Engineer: The target is a DUF4402 domain-containing protein from an Alphaproteobacteria bacterium.

Target sequence: MAKRTTKRSASLFIKLSAATVAALLSSGADAQTLNCFDNLIYGQIMTCGTPGTVTVRPDGSMTSSCVSALGPTTRARCIVTQSFPYKPMQIQISPTTTAINNGGSTMSVTDFNIISNANGPTATRTTPFVSVPIGATLNVGGTQAGGTYNGSFTISVVFQ

Starting minibinder: MRIRLTETADDGEAVFFRFDVDGKEYNYIWFKPSPSGPVSPAERRRILREGRAALRRHLRAQA

Backbone model:
């Protein structure tokens, strides 16, 4: 039973949930919102014997190195709104590295980009709303332990 | 009850409509299936109709 297929790869299911932190800098009623609707999902991954990566981008594209990324993958997505008058909204991911775990082993998630593919972990907008798609790079060990890995990242908005 | 459209935007990821109902502000966000340029005028009208309908349902549920 167990040896009909190769066992060199571990199956991983990876999900990061966005942890939302909003800061209100004005005393207006109902002025600002931050809501996240999609999680960063790397899907099923087969390891390759050496360290590899899976990169999910804000535009939804995905690339991998070494590992087999079987999907499905999903960028994270948040929406920020503000009422008139519109102030600069400073949006950021901090800390810029986070760990995910299966209860025994960990992997790191790094190189966050928000809004556009090479924008890095911060952006500023002065608009009534902005979509914040979020991508990052998952770093997978060559002999990464199998199982389901979960973790979180923090997005914050400061209205100036 | 009158629903007034006060703001519209399209940031490539979503279409955004803001409504006023008796001085209260409501936001409707329609997520595009994939990032794109501006939706066509016909699509915008369809999405707007959907947004108004969704807001009406929401307001009736509060009554």
């Amino acid at each position: 039973m167990a040896k009909r297929t190769t066992k060199r790869s571990a199956s991983l299911f990876i999900k990061l949930s966005a942890a939302t932190v909003a800061a209100l800098l004005s005393s207006g009623a109902d002025a600002q919102t931050l809501n996240c609707f999609d999680n960063l999902i790397y899907g099923q991954i087969m390891t390759c014997g050496t360290p590899g990566t899976v990169t999910v981008r804000p535009d939804g594209s995905m690339t991998s190195s070494c590992v087999s990324a079987l999907g499905p993958t999903t960028r994270a997505r948040c929406i920020v709104t503000q009422s008139f008058p519109y102030k600069p909204m400073q949006i950021q991911i901090s800390p810029t590295t986070t760990a995910i775990n299966n209860g025994g082993s960990t992997m790191s998630v790094t190189d966050f980009n928000i809004i556009s593919n090479a924008n890095g972990p911060t952006a500023t907008r002065t608009t009534p709303f902005v979509s914040v798609p979020i991508g990052a790079t998952l770093n997978v060990g060559g002999t990464q332990a199998g199982g389901t890995y979960n973790g979180s990242f923090t997005i914050s908005v400061v209205f100036q | 009850m009158r629903i007034r459209l006060t703001e519209t935007a399209d940031d490539g990821e979503a279409v955004f409509f803001r409504f006023d109902v008796d001085g209260k502000e409501y936001n409707y966000i329609w997520f595009k299936p994939s990032p794109s340029g501006p939706v066509s005028p016909a699509e915008r009208r369809r999405i707007l109709r959907e947004g108004r309908a969704a807001l009406r349902r929401h307001l009736r549920a509060q009554a």

Analyst: Every structure and binding effect we discuss is computed, not measured.

Engineer: Binder E7 hydrogen-bonds to target Y86 and touches P128, while binder E25 hydrogen-bonds to target S83. Would binding be better or worse after E7K and E25L?

Analyst: Far worse, apparently, with no reliable pose predicted. Reversing one charge and removing another may disrupt those bonds.

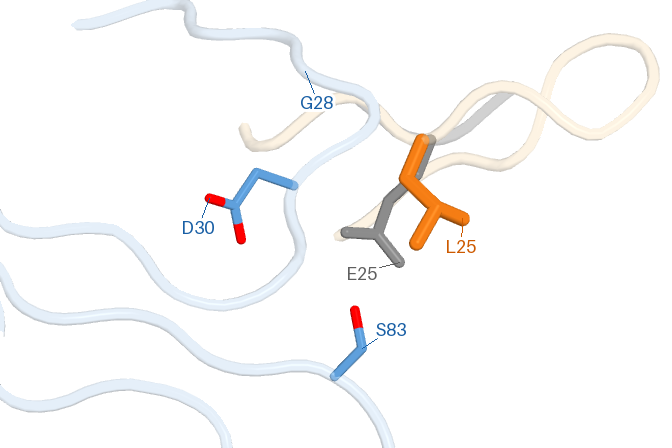
E25L near target G28, D30 and S83, with the old side chain gray, the new one orange and target residues blue. Throughout, dashed lines are the polar contacts of just the one model drawn; only those that persist from model to model count as bonds in the text.

Engineer: Binder loop residue E13 forms a salt bridge with target R75 and touches S131 and P133. Can I order E13V without losing binding?

Analyst: No, predicted binding drops sharply, and no convincing complex emerges. Valine cannot pair with arginine's charge, which probably explains the loss.

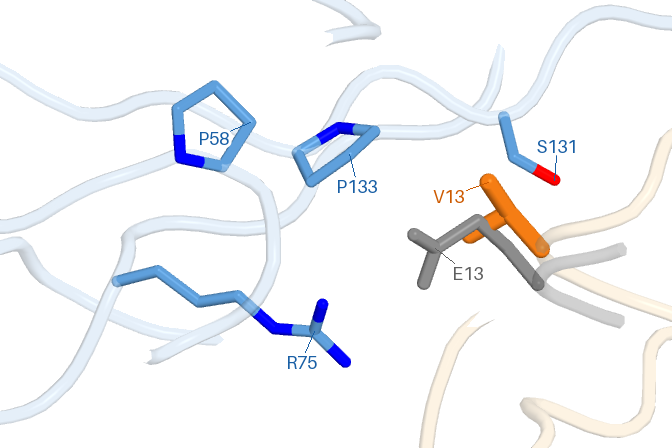
E13V beside target R75, S131 and P133.

Engineer: A14, on the binder's second strand, rests against target F129. Should A14P go into affinity maturation?

Analyst: No, it is predicted to undermine binding badly, leaving the pose uncertain. Proline lacks a backbone amide hydrogen and may distort the strand.

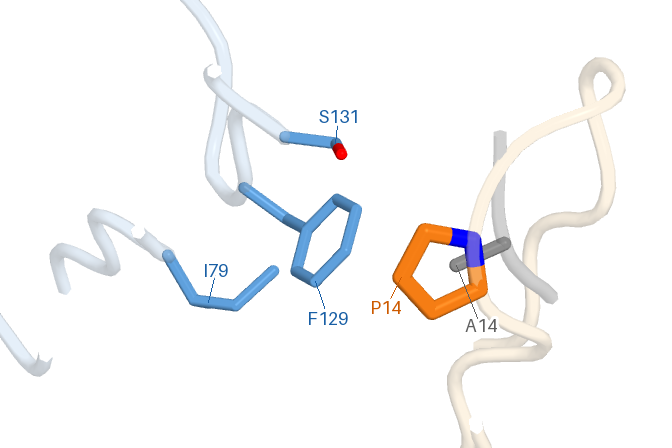
A14P near target I79, F129 and S131.

Engineer: On the binder's third strand, N27 grazes target T81, and F31 contacts target F37, R77 and I79. Better or worse with N27D and F31L?

Analyst: Better, by prediction, so this becomes the parent sequence. D27 still grazes T81, L31 keeps F37 and R77 but loses I79, and binder E7 leaves target P128. These contacts don't explain the gain.

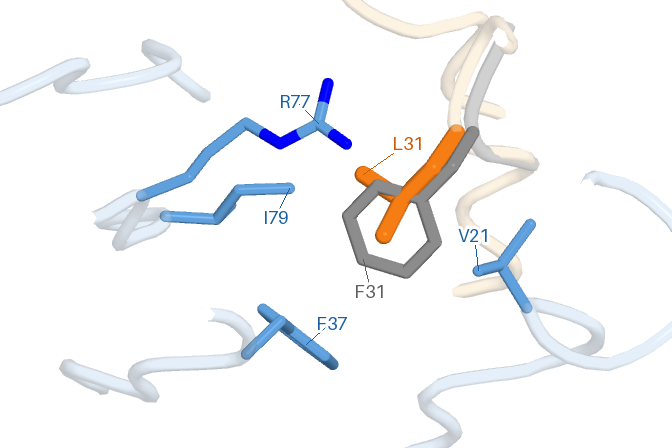
F31L near target F37, R77 and I79, with the old binder overlaid on the new pose.

Engineer: Binder Y26 and W30, on that same strand, have no lasting target contacts. Can I safely order Y26Q with W30V?

Analyst: Yes, predicted binding holds steady, though the parent sequence stays. Q26 brushes target L25 and S26, V30 makes no steady contact, and binder L31 reaches target I79. Both swapped positions seem peripheral.

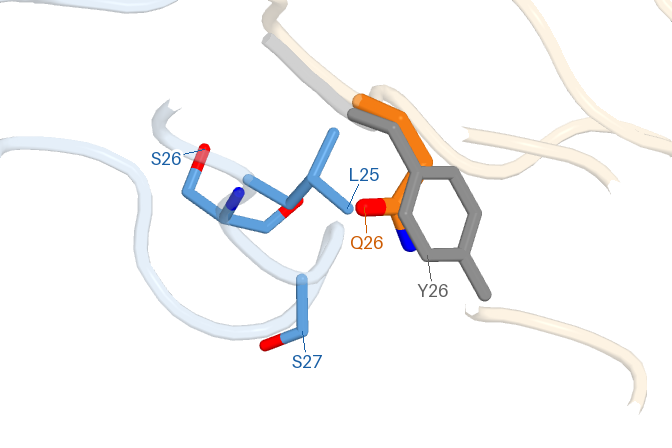
Y26Q beside target L25, S26 and S27.

Engineer: The binder's first-strand A9 touches target F129, while its loop residue G37 has no steady partner. Do A9I and G37P belong in maturation?

Analyst: Yes, they boost modelled binding and join the parent sequence. I9 covers target P128 and F129, and binder E7 regains P128, although binder D11 loses F129 and I29 loses target I79. P37 still lacks a partner. Isoleucine may add hydrophobic packing and proline may stiffen the loop, but their effects aren't separated.

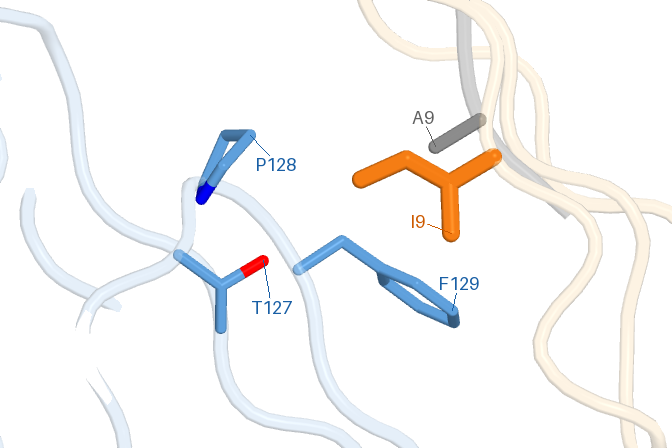
A9I beside target T127, P128 and F129.

Engineer: The binder's second-strand F16 sits against target P128 and F129. Would F16Y bind better or worse?

Analyst: Much worse, the prediction suggests. The pose shifts and Y16 keeps only F129. Binder E7 stops packing against target Y86 and P128, while binder I29 regains target I79. The added hydroxyl probably fits this nonpolar patch poorly.

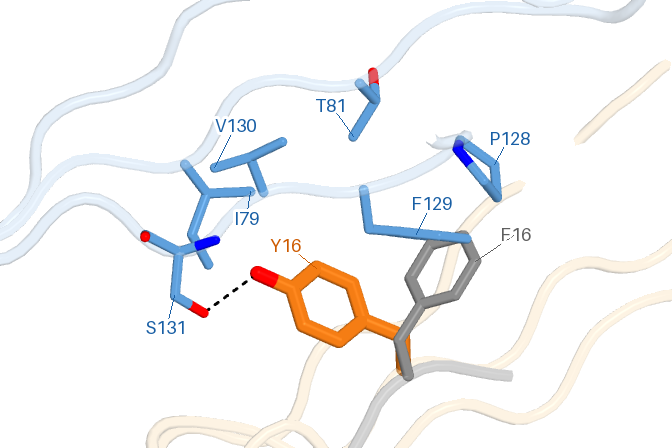
F16Y near target T81, P128 and F129.

Engineer: Binder L31 now touches only target F37. Can I order the reversal, L31F, without worry?

Analyst: Yes, binding is expected to improve, and this becomes the parent sequence. F31 reaches target I79 as well as F37, so the larger ring likely fills this hydrophobic patch better.

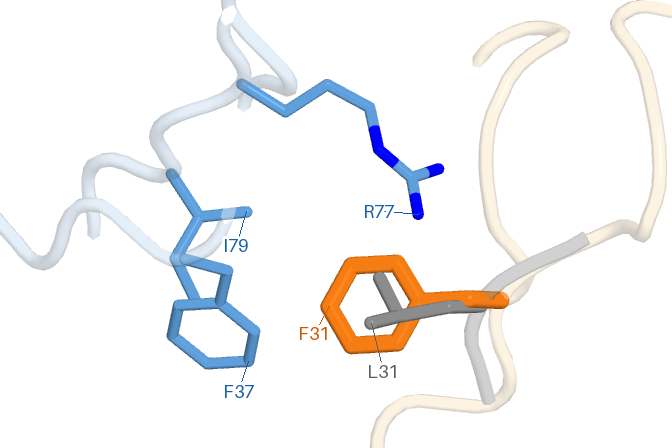
L31F beside target F37, R77 and I79.

Engineer: Binder E13 pairs with target R75, and the binder's second-strand R18 hydrogen-bonds to target Y86 and the Q82 backbone. Should E13Y with R18H go forward?

Analyst: No, computed binding falls steeply, without a dependable pose. Tyrosine removes the negative charge, and histidine may be too short for arginine's bonds.

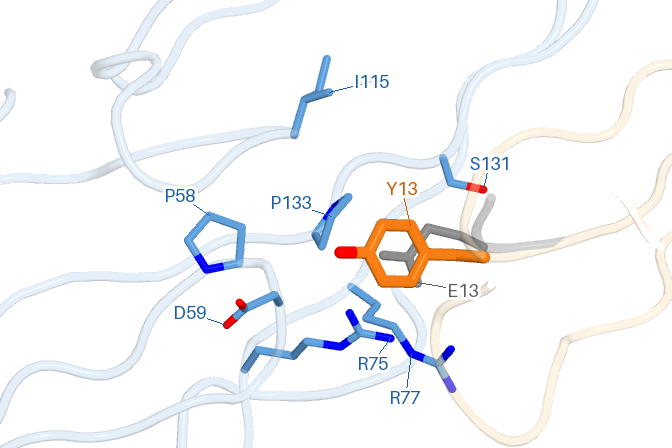
E13Y overlaid on the earlier pose, near target R75, S131 and P133.

Engineer: Binder loop residue D11 hydrogen-bonds to both the backbone and side chain of target S131. Does D11T help or hurt?

Analyst: It hurts predicted binding greatly. In a shifted pose, T11 keeps the side-chain bond and touches target F129, while binder P35 meets target D59. The backbone bond is gone, and that packing apparently cannot replace it.

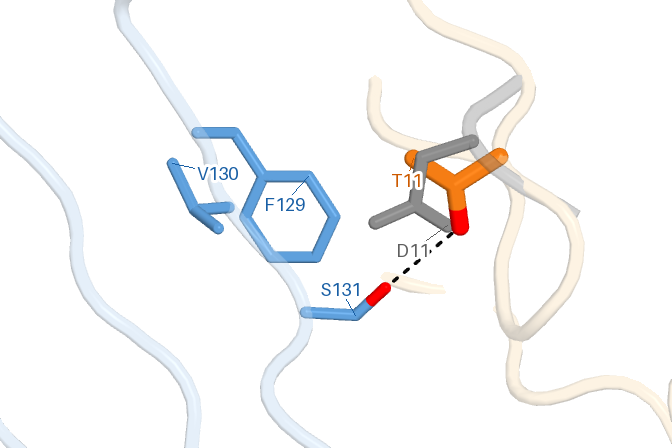
D11T beside target F129, V130 and S131.

Engineer: The binder's first-strand E7 hydrogen-bonds to target Y86 and lies against it and P128. Is E7Q safe to order?

Analyst: No, binding is expected to drop. The pose moves, and Q7 retains the hydrogen bond and P128 contact but loses the packing against Y86. Charged glutamate may hold that tyrosine more favorably.

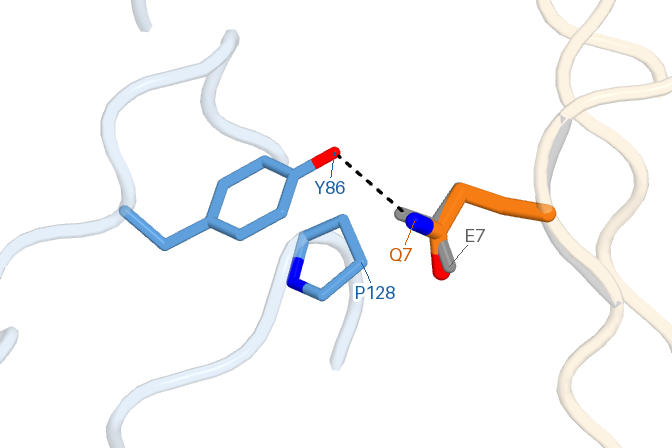
E7Q near target Y86 and P128, with the old binder overlaid on the new pose.

Engineer: Binder E13 pairs with target R75, and the binder's third-strand E25 bonds to target S83. Should E13N and E25R enter maturation?

Analyst: No, they severely weaken modelled binding. N13 touches target P133 and bonds to the I115 backbone, while R25 bonds to target S27, A31, T81 and S83. The binder shifts, its third strand gaining target A22, L25 and S26, while packing is lost at its E7 and F16. The new contacts seemingly cannot offset that and the missing salt bridge.

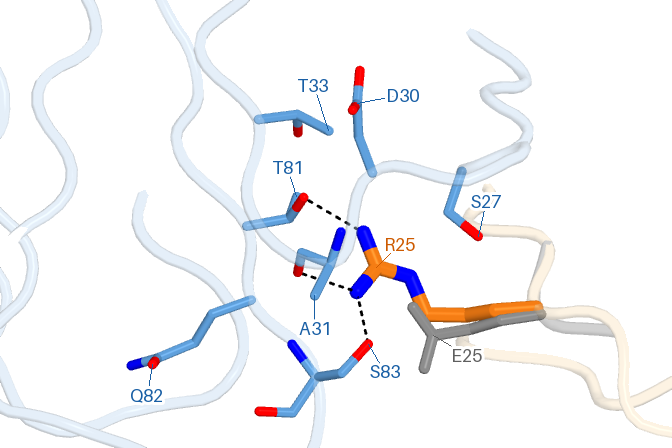
E25R near target S27, A31, T81 and S83, with the old binder overlaid on the new pose.

Engineer: Binder F16 contacts target P128 and F129, and binder loop residue P35 skims target D59 and R75. Better or worse after F16Y and P35I?

Analyst: Far worse in the prediction, with no settled placement. F16Y is damaging alone, so this variant says little about P35I.

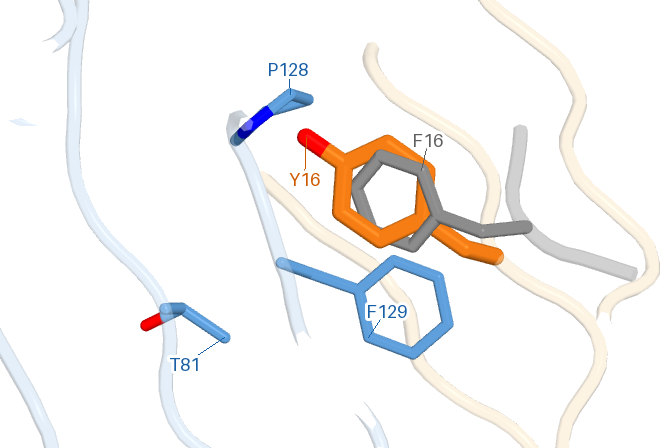
F16Y beside target T81, P128 and F129.

Engineer: Binder D11 and E25 bond to target S131 and S83, respectively. Can I order D11N with E25Y and keep binding?

Analyst: No, expect a large loss, with no trustworthy pose. Asparagine may not accept both of aspartate's hydrogen bonds, though the bulky tyrosine could also interfere.

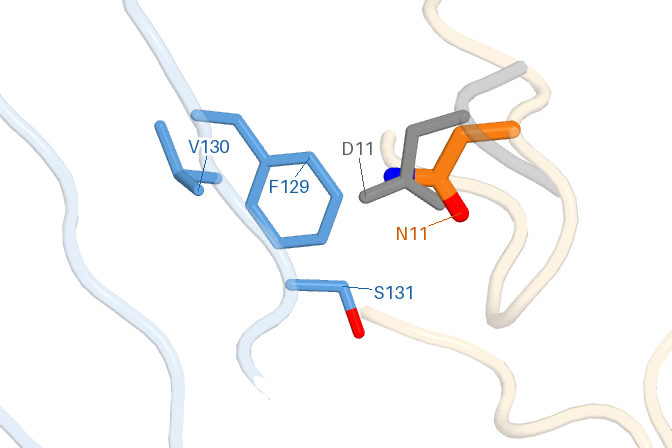
D11N near target F129, V130 and S131.

Engineer: Binder R18 bonds to target Q82 and Y86, and binder F31 meets target F37 and I79. Are R18N and F31W worth including?

Analyst: No, predicted binding suffers heavily and the pose is unresolved. Asparagine may lack the reach, or tryptophan may crowd the patch.

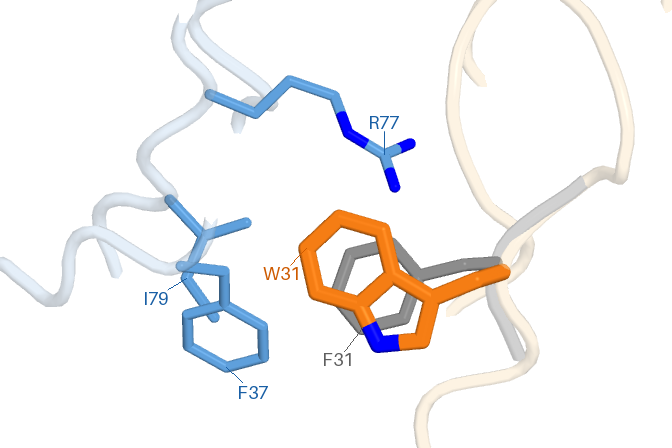
F31W overlaid on the earlier pose, near target F37, R77 and I79.

Engineer: With binder F16 against target P128 and F129, and binder P35 brushing target D59 and R75, would F16L plus P35L bind better or worse?

Analyst: Much worse, as modelled, without a credible complex. Leucine is hydrophobic but may not replace a flat ring against F129. The loop swap could contribute too.

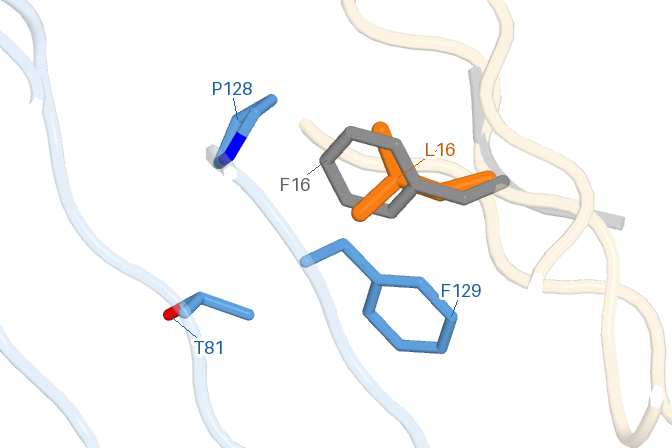
F16L overlaid on the earlier pose, near target T81, P128 and F129.

Engineer: Binder D27 only grazes target T81. Can I safely order D27L together with F16Y at the target's P128 and F129 patch?

Analyst: No, computed binding plunges, and placement is uncertain. The tyrosine could account for that, leaving D27L's effect unknown.

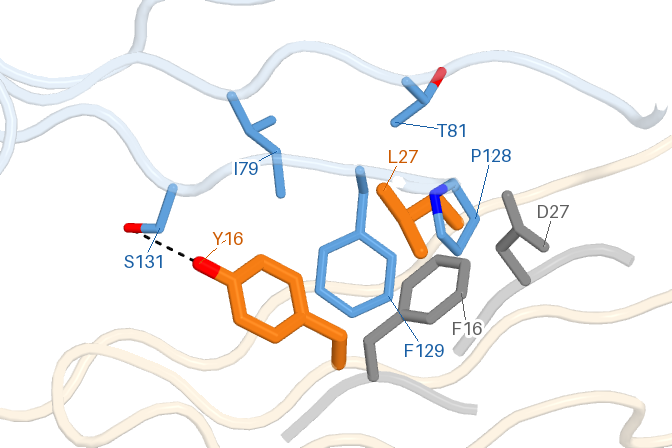
F16Y and D27L near target T81, P128 and F129.

Engineer: Binder E7 engages target Y86 and P128, and binder E25 engages target S83. Should E7K with E25A go into maturation?

Analyst: No, the variant is predicted to bind far worse, with no clear pose. Lysine may suit Y86 poorly, and alanine's side chain cannot hydrogen-bond, so either could be responsible.

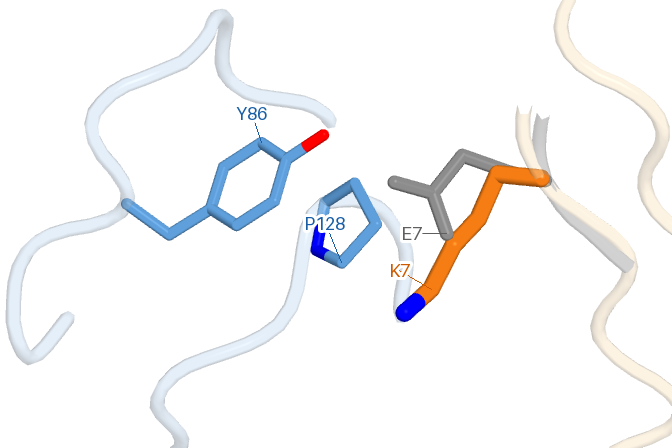
E7K beside target Y86 and P128.

Engineer: Binder E13 pairs with target R75, and binder A14 touches target F129. Better or worse after E13M and A14V?

Analyst: Far worse, apparently, with no reliable complex predicted. Losing the salt bridge may be enough, and valine could add crowding.

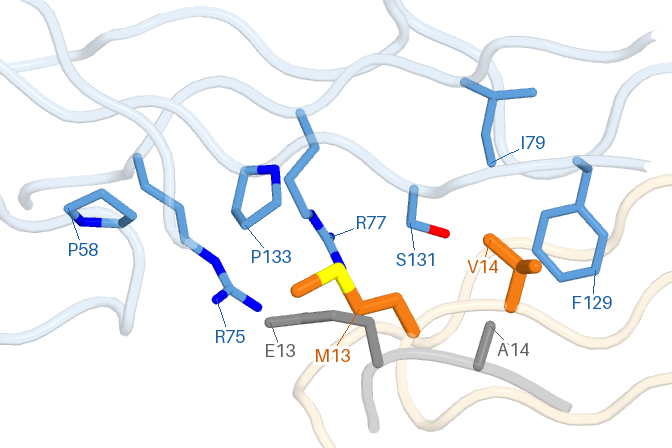
E13M and A14V near target R75, F129, S131 and P133.

Engineer: Which design comes out best overall?

Analyst: The parent sequence carrying A9I, N27D and G37P, with F31 restored. It is predicted to bind far better than the start, with a confidently modelled interface.

Final sequence: MRIRLTETIDDGEAVFFRFDVDGKEYDYIWFKPSPSPPVSPAERRRILREGRAALRRHLRAQA

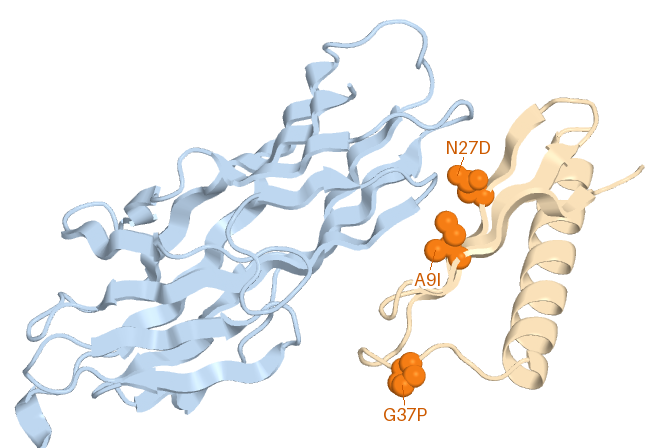
The final complex, with the target pale blue, the binder pale orange and side chains that differ from the start as orange spheres.

Engineer: What does this target want from a binder?

Analyst: The predictions favor nonpolar packing around target F129, supplied by binder I9, A14, F16 and I29, with I9 and F16 also covering target P128. They prefer phenylalanine over leucine at binder position 31, against target F37 and I79.

Around that packing, they favor acidic binder residues: E7 for target Y86, D11 for target S131 and E13 for target R75. Binder R18, bonding to target Q82 and Y86, and binder E25, bonding to target S83, also look worth keeping, although neither is changed alone. Likewise, A9I, N27D and G37P help only as parts of paired swaps, so none earns individual credit.

The predictions argue against tyrosine at binder position 16, proline at 14, and removing the negative charge at 7, 11 or 13. Binder positions 26 and 30 appear to have room for change.